Target, a chromosome segregation ATPase from Alcanivorax: MGHRLLAAAALMMLTTASAWAENEGVPTVKTPDPDRVEAQMEDTIDDIKSYSVEQKNQAMQTARHALDDLDQQITYLQSDIDSKWQDLSQQTRLKKQKALAALKDQQQALEQRYQALQDAGADNWEAAKVQFEQSWQAAKRGWEKLTAPASADDNPS

Starting binder, a nanobody (VHH) of 124 residues: QVQLQESGGGLVQPGGSLRLSCAASGFTYGPYTMSWVRQAPGEGREWVSGIRYISGRTDYADSVKGRFTIARDNVKNTLYLLMDSLKSDDTAVYYCAKSDQFFITEYLEPFTSWGQGTQVTVSS

The predicted pose of the binder on its target:
Amino acid sequence: MGHRLLAAAALMMLTTASAWAENEGVPTVKTPDPDRVEAQMEDTIDDIKSYSVEQKNQAMQTARHALDDLDQQITYLQSDIDSKWQDLSQQTRLKKQKALAALKDQQQALEQRYQALQDAGADNWEAAKVQFEQSWQAAKRGWEKLTAPASADDNPS
Amino acid sequence: QVQLQESGGGLVQPGGSLRLSCAASGFTYGPYTMSWVRQAPGEGREWVSGIRYISGRTDYADSVKGRFTIARDNVKNTLYLLMDSLKSDDTAVYYCAKSDQFFITEYLEPFTSWGQGTQVTVSS
């Protein structure tokens, strides 16, 4: 009985907050380009590989910011998918749900690899970087799957 | 405190060129990005180009690729936008913006510091 009223109120509040925030001072930005995120995920690997253990503080700063940025991009993309949810076919909905869940699992694995990289010393620095790289590549592949174009039948143009 | 001041706008004919400058101060080395964002009359803001401070990697909106070049002078702490082959659709106020994000993105929410803007008008 109360479940439908709560859901409606939550939806109205979310809609109002989003519109209000976008209009308060800075004009609305065009939809993000997921390919730019993917390209920069690839470049991040080269940035981190270049750091020796003597440069660990710089490597950790770079990795932390890259992880935080990826999280923000996933949040934006999830919000974009949610705003279009009713226009998606059932097949596309299932594909997006599966891809998003997999990507969030890969984020958790990345946080564990980040911690391992922070804990690494000279003896295992390079091995810890390789493990971080492998998890980062898995997350990049998860991003690619989440952002892959739907078929023409499932995504009206 | 972060301060951004654009200059170099003006009136130019189609096919012409301009160089915009953004004098920047109040921040130091770090994993942040800077971008140029424009707003045409009666429209929302459109991300144009960005650069990562650490690596110097650049990216561009499709609408300006091949015509615009973003660049930095680390000594002067100045960001540039070199605009070639200007079209009437490039008419806008151009803003310089800074984000603490590492990734260059089209999203404007991460940009916490903005300049006042400089007008570019492309008119035949």
């Amino acid at each position: 009985m109360g479940h439908r009223l709560l859901a409606a109120a939550a939806l109205m509040m979310l809609t109002t907050a989003s519109a209000w925030a976008e209009n308060e001072g800075v004009p609305t930005v065009k939809t993000p380009d997921p390919d730019r995120v993917e390209a920069q995920m690839e470049d991040t690997i080269d940035d981190i590989k270049s750091y020796s253990v003597e440069q660990k503080n710089q490597a950790m700063q770079t990795a932390r910011h890259a992880l935080d940025d990826l999280d923000q991009q996933i949040t934006y993309l999830q919000s974009d998918i949610d705003s279009k949810w009713q226009d998606l076919s059932q097949q596309t909905r299932l594909k997006k749900q599966k891809a998003l869940a997999a990507l969030k699992d890969q984020q958790q694995a990345l946080e564990q690899r980040y911690q391992a990289l922070q804990d690494a010393g000279a003896d295992n620095w390079e091995a810890a970087k390789v493990q971080f790289e492998q998890s980062w590549q898995a997350a990049k592949r998860g991003w690619e799957k989440l952002t892959a174009p739907a078929s023409a039948d499932d995504n009206p143009s | 405190q972060v301060q951004l001041q654009e200059s170099g706008g003006g009136l130019v004919q189609p096919g012409g060129s301009l160089r915009l400058s953004c004098a920047a101060s109040g921040f130091t080395y770090g994993p942040y990005t800077m971008s140029w964002v424009r707003q045409a009359p009666g429209e929302g803001r459109e991300w144009v180009s960005g650069i990562r401070y650490i690596s110097g990697r650049t990216d561009y909106a499709d609408s300006v690729k091949g015509r615009f070049t973003i660049a930095r002078d680390n000594v002067k702490n100045t960001l540039y936008l070199l605009m070639d082959s200007l079209k009437s659709d490039d008419t806008a106020v151009y803003y310089c913006a800074k984000s603490d994000q590492f990734f260059i993105t089209e999203y404007l929410e991460p940009f916490t510091s903005w300049g006042q803007g400089t007008q570019v008008t492309v008119s035949s």

The site was a largely helical surface spanning target residues R36 to D47 and T62 to Y76, bordered by a loop from K30 to D33. The binder's CDR2 faced the target's charged R36, D43 and D47, while CDR3 set aromatic rings against both helical stretches and the loop. Numbering is sequential along each chain and follows no antibody scheme. All structures and effects on binding were computed predictions, plausible but unmeasured.

## Trial 1: positions 107, 109 and 110

The binder was altered by Y to D at position 107, E to V at 109 and P to L at 110. Of the old residues, only Y107 had steady contacts, with target P32 and Y76. The predicted grip stayed about as it was, and the start remained the running best.

In a shifted pose, D107 hydrogen-bonded to the backbone of target K30, V109 and L110 grazed the target, and binder R57 gained a salt bridge to target D47. The new polar contacts may have offset the lost ring.

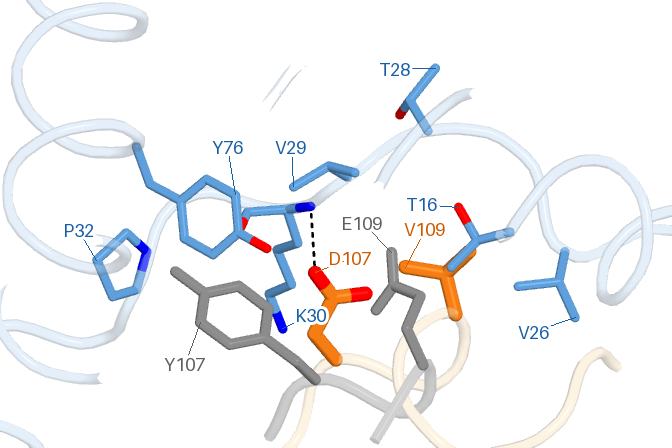
Y to D at 107 and E to V at 109 near target K30, P32 and Y76, with old side chains gray, new ones orange and target residues blue. Only one of the repeated predictions is pictured each time, with dashes for its possible hydrogen bonds; only those that persist from model to model count as bonds in the text.

## Trial 2: position 106

The change modeled was E to M at position 106, where the glutamate had paired with target R36 but lay near the like-charged D33. It appeared to leave predicted binding unaffected.

The methionine only brushed target T31, D33 and R36, and the pose moved, with binder D62 now pairing with R36. Losing an attraction and a repulsion together probably came out even.

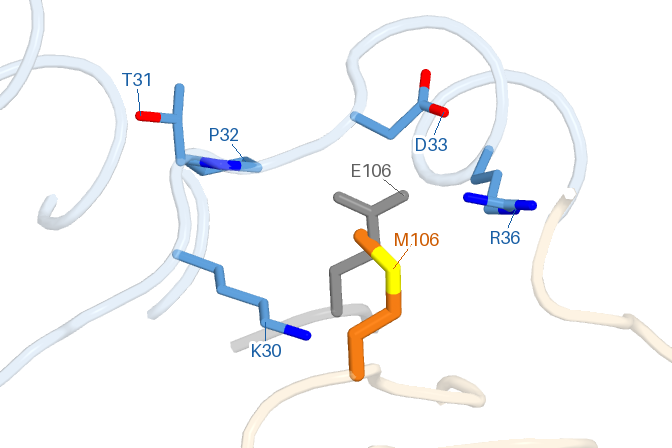
E to M at 106 beside target T31, D33 and R36.

## Trial 3: position 57

The binder was changed by R to N at position 57, replacing a salt bridge to target D43. No net effect on computed binding followed.

N57 hydrogen-bonded to D43 instead, and binder R52 and S55 gained hydrogen bonds to target Q40 and D47, respectively. A positive charge seemed dispensable here.

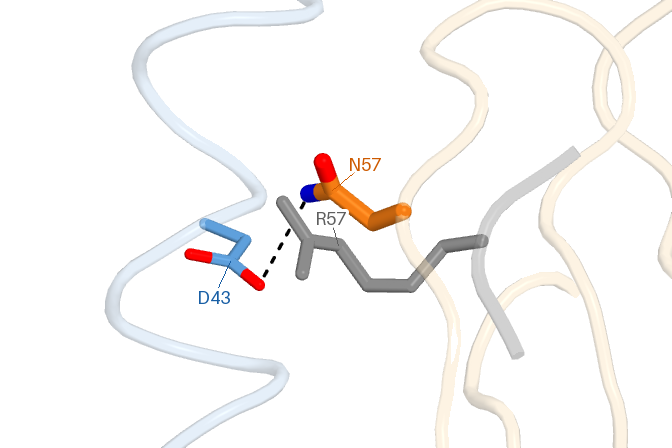
R to N at 57 beside target D43.

## Trial 4: positions 31, 101 and 107

This trial combined P to N at position 31, Q to N at 101 and Y to P at 107. P31 had rested against target Q61 and H65, Q101 against D69, and Y107 against P32 and Y76. The predicted grip loosened.

The variant could not be placed reliably. Proline may have distorted CDR3 while removing its ring contact, but the changes were not separated.

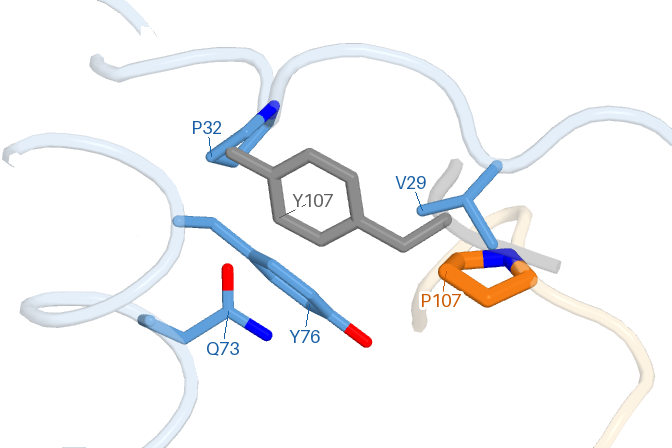
Y to P at 107 near target P32, Q73 and Y76.

## Trial 5: position 107

Modeled here was Y to F at position 107, taking the hydroxyl off the ring that lay against target P32 and Y76. It appeared to enhance predicted binding, and the variant became the running best.

The pose shifted, and F107 kept both contacts while also reaching target K30 and T31. Without a hydroxyl needing water or a bonding partner, the ring probably settled more easily along the target loop.

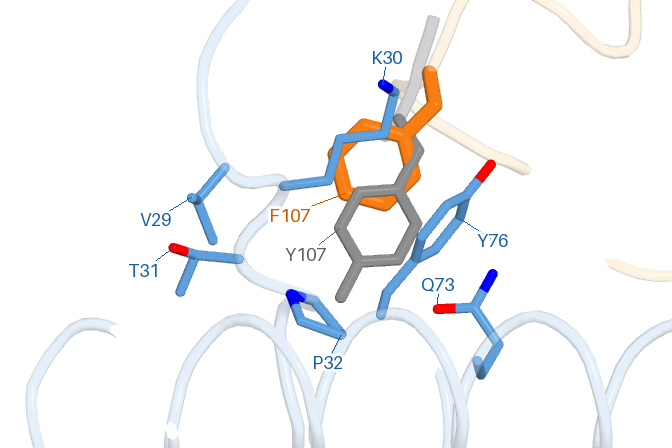
Y to F at 107 among target K30, T31, P32 and Y76.

## Trial 6: position 57

The binder, now carrying F107, was changed by R to D at position 57, which had formed a salt bridge with target D43. Severe impairment of predicted binding followed.

No dependable complex emerged. Since the similarly sized asparagine had been tolerated, repulsion from D43 was the likely cause.

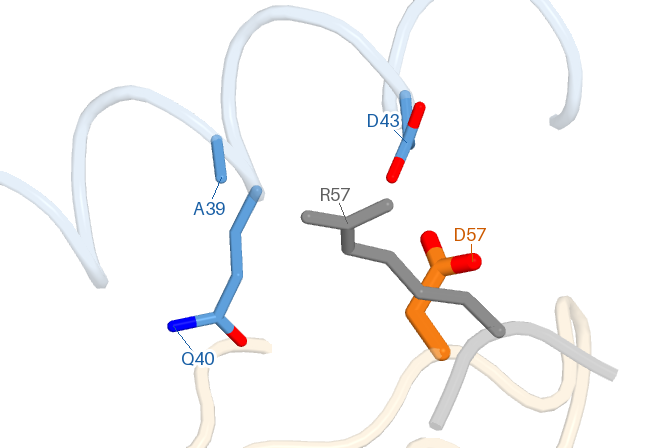
R to D at 57 near target A39, Q40 and D43.

## Trial 7: positions 29, 105 and 107

The binder was altered by Y to K at position 29, T to H at 105 and F back to Y at 107. Y29 and T105 had only skimmed target Q58 and Q73, respectively, while F107 lay along K30 to P32 and Y76. The modeled grip was about the same, and the running best stood.

In a shifted pose, H105 hydrogen-bonded to target D69 and Q73. Y107 also bonded to Q73 and touched target K30 and Y76, while K29 made no lasting contact. The added bonds may have compensated for giving up phenylalanine.

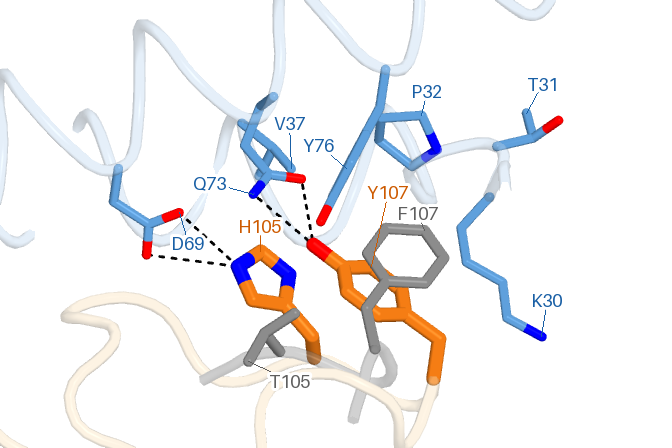
F to Y at 107 and T to H at 105 near target K30, D69, Q73 and Y76.

## Trial 8: positions 31, 103 and 107

The changes modeled were P to S at position 31, F to Y at 103 and F to P at 107. P31 had met target Q61 and H65, and F107 the target loop and Y76. F103 had nestled among target Q40, M41, A66 and D69. The combination appeared to impair predicted binding greatly.

With no trustworthy pose, the cause remained uncertain, though disturbing both aromatic contacts was a plausible one.

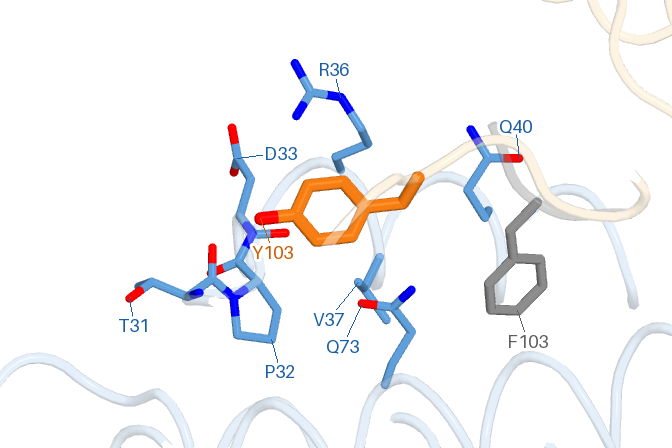
F to Y at 103 near target V37, Q40 and Q73, with the variant laid onto the earlier design's pose.

## Trial 9: position 52

The binder was changed by R to T at position 52, where the arginine had formed salt bridges with target D43 and D47. A large loss of predicted binding followed.

The binder's placement became uncertain. Threonine, short and neutral, presumably could neither reach the acidic patch nor balance its charge.

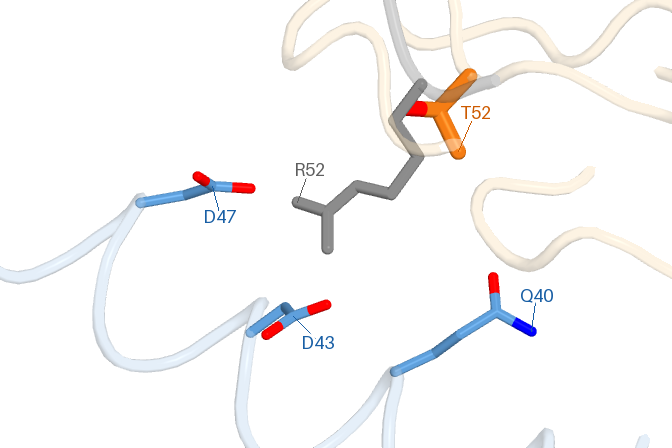
R to T at 52 near target Q40, D43 and D47.

## Trial 10: positions 31, 57 and 103

The binder was altered by P to T at position 31, R to T at 57 and F to Y at 103. P31 had touched target Q61 and H65, R57 had paired with D43, and F103 had sat between the helical stretches. The computed grip loosened sharply.

No credible arrangement was found, and the loss could not be apportioned, although Y103 was shared with trial 8.

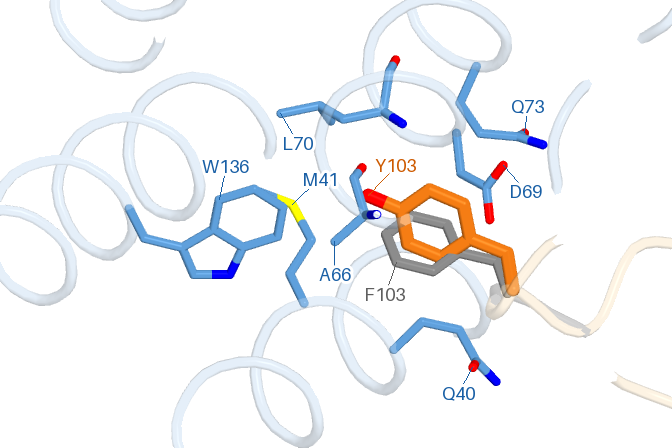
F to Y at 103 near target M41, A66 and D69, with the variant laid onto the earlier design's pose.

## Trial 11: position 103

Here F to Y at position 103 was modeled alone. The old ring had contacted target Q40, M41, A66 and D69, with a backbone hydrogen bond to D69. The change appeared to impair predicted binding severely.

No reliable pose remained. The hydroxyl probably met a tight, partly nonpolar pocket with no room or partner for it. This change could have sufficed for the losses in trials 8 and 10, without clearing the others made there.

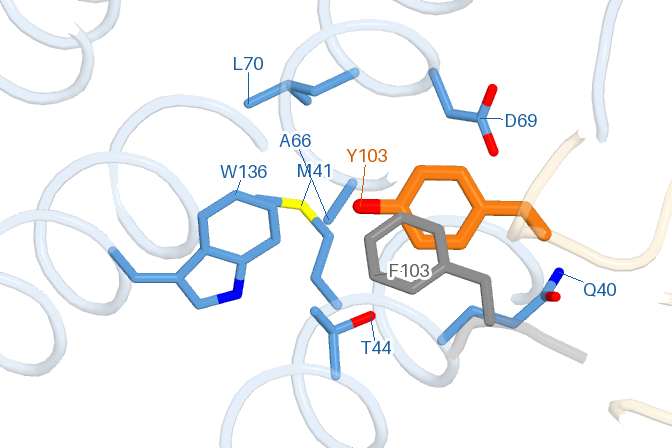
F to Y at 103 among target M41, A66, L70 and W136.

## Trial 12: position 104

The binder was changed by I to K at position 104, which had leaned on target Q40 and made a backbone hydrogen bond to it. What followed was a steep fall in predicted binding.

New contacts could not be assigned. Lysine may have been repelled by nearby target R36, or supported the CDR3 backbone less well than branched isoleucine.

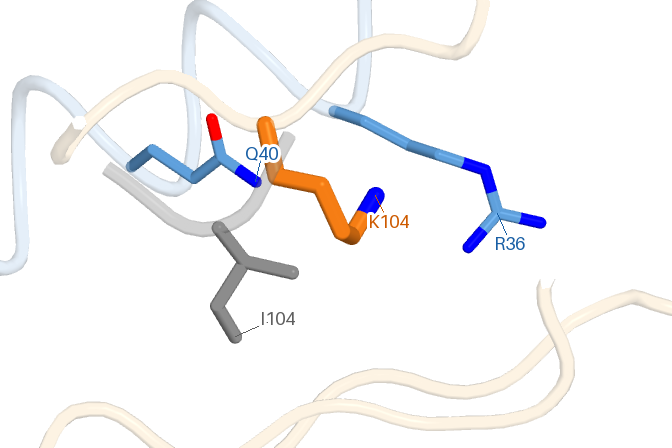
I to K at 104 near target R36 and Q40.

## Trial 13: position 59

The binder was altered by D to R at position 59, a salt-bridge partner of target R36. Its predicted grip was greatly loosened.

The complex was too uncertain to read, but the charge reversal likely turned an attraction into repulsion between arginines.

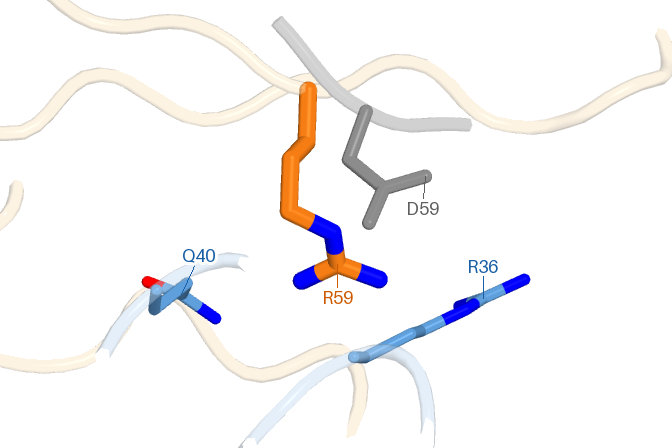
D to R at 59 near target R36 and Q40.

## Trial 14: position 57

The change modeled was R to W at position 57, again replacing the salt bridge to target D43. It appeared to enhance predicted binding greatly and joined F107 in the running best.

W57 spread over target R36, A39, Q40 and D43. Binder S55 and Q101 gained hydrogen bonds to target D43 and D69, respectively, while binder D59, F103 and I104 lost some packing. The broad indole probably covered the helix face better than arginine or asparagine, without aspartate's repulsion.

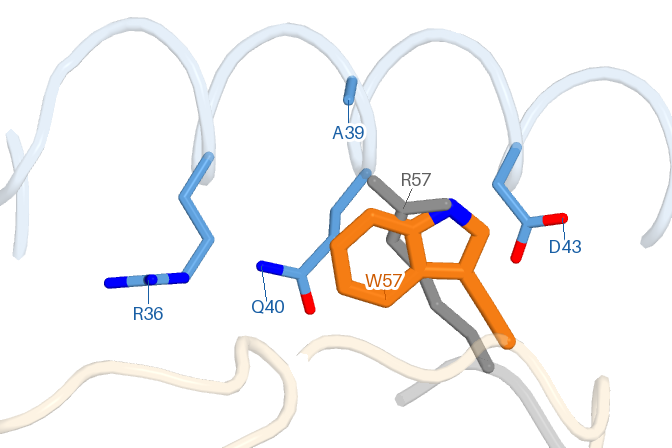
R to W at 57 beside target R36, A39, Q40 and D43.

## Trial 15: positions 29, 53 and 110

The binder was changed by Y to V at position 29, Y to P at 53 and P to T at 110, none previously in steady contact with the target. Enhanced predicted binding followed, and all three entered the running best.

V29 made no stable contact, while P53 and T110 only grazed target D47 and Y76, respectively. Elsewhere, binder R52 gained a hydrogen bond to target Q40, binder E109 gained one to Y76, and binder I54 settled against D47. R52 lost its bridge to D47, and binder P31 left target Q61 and H65. The new residues' own contacts did not explain the gain; exchanging prolines may have reshaped the loops, but no single change could be credited.

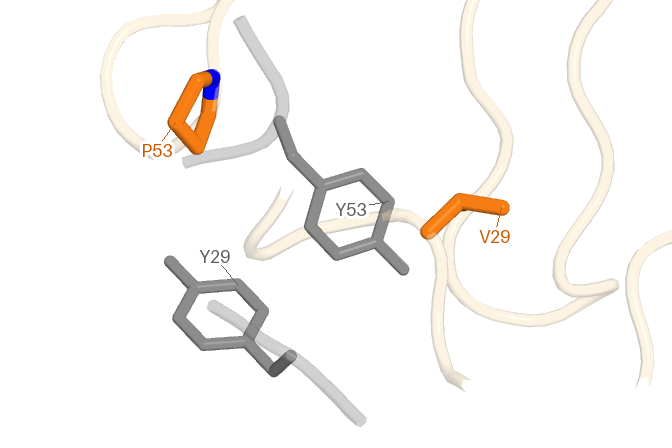
Y to V at 29 and Y to P at 53, with the old binder laid onto the new pose and no target residue close enough to draw.

## Trial 16: positions 52, 103 and 107

The binder was altered by R to S at position 52, F to Y at 103 and F to R at 107. R52 had bonded to target Q40, D43 and T44, F103 had contacted Q40, M41, D69 and Q73, and F107 had lined the target loop and Y76. The predicted grip became far looser, and the running best stood.

No convincing pose was obtained. The losses seen in trials 9 and 11 probably recurred together, leaving the effect of R107 unknown.

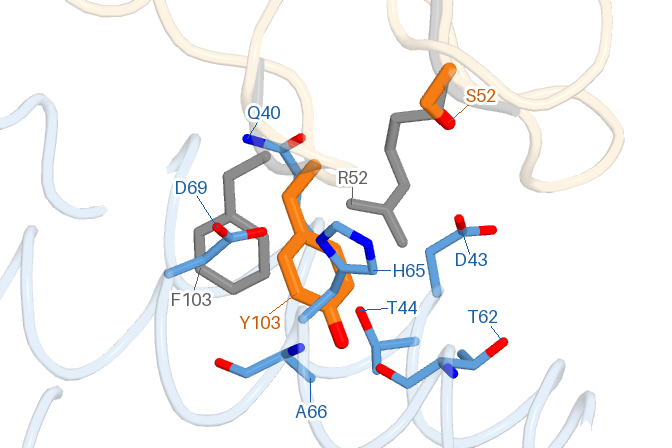
F to Y at 103 and R to S at 52 near target Q40, D43, T44 and D69, with the variant laid onto the earlier design's pose.

## The overall best design

The trial 15 variant ranked highest, with predicted binding far better than the start. It carried V29, P53, W57, F107 and T110.

Its sequence: QVQLQESGGGLVQPGGSLRLSCAASGFTVGPYTMSWVRQAPGEGREWVSGIRPISGWTDYADSVKGRFTIARDNVKNTLYLLMDSLKSDDTAVYYCAKSDQFFITEFLETFTSWGQGTQVTVSS

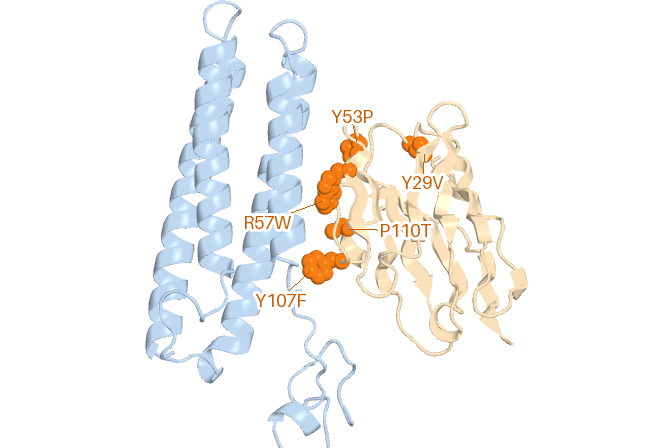
The whole final complex, with the target pale blue, the binder pale orange and side chains that differ from the start as orange spheres.

Against this target, the predictions favored aromatic packing supported by specific charge pairs. They preferred tryptophan at binder position 57, across target A39, Q40 and D43, and phenylalanine both at 103, between the helices, and at 107, against the target loop and Y76. They also favored keeping binder R52 opposite target D43, D59 opposite R36, and nonpolar I104 against Q40. Binder W47 and F102 contacted the target in both the starting and final designs but were never varied.

The predictions argued against a ring hydroxyl at binder position 103, a short neutral residue at 52, a negative charge at 57, and a positive charge at 59 or 104. Proline at 107 was also suspect, though it was tested only alongside other changes.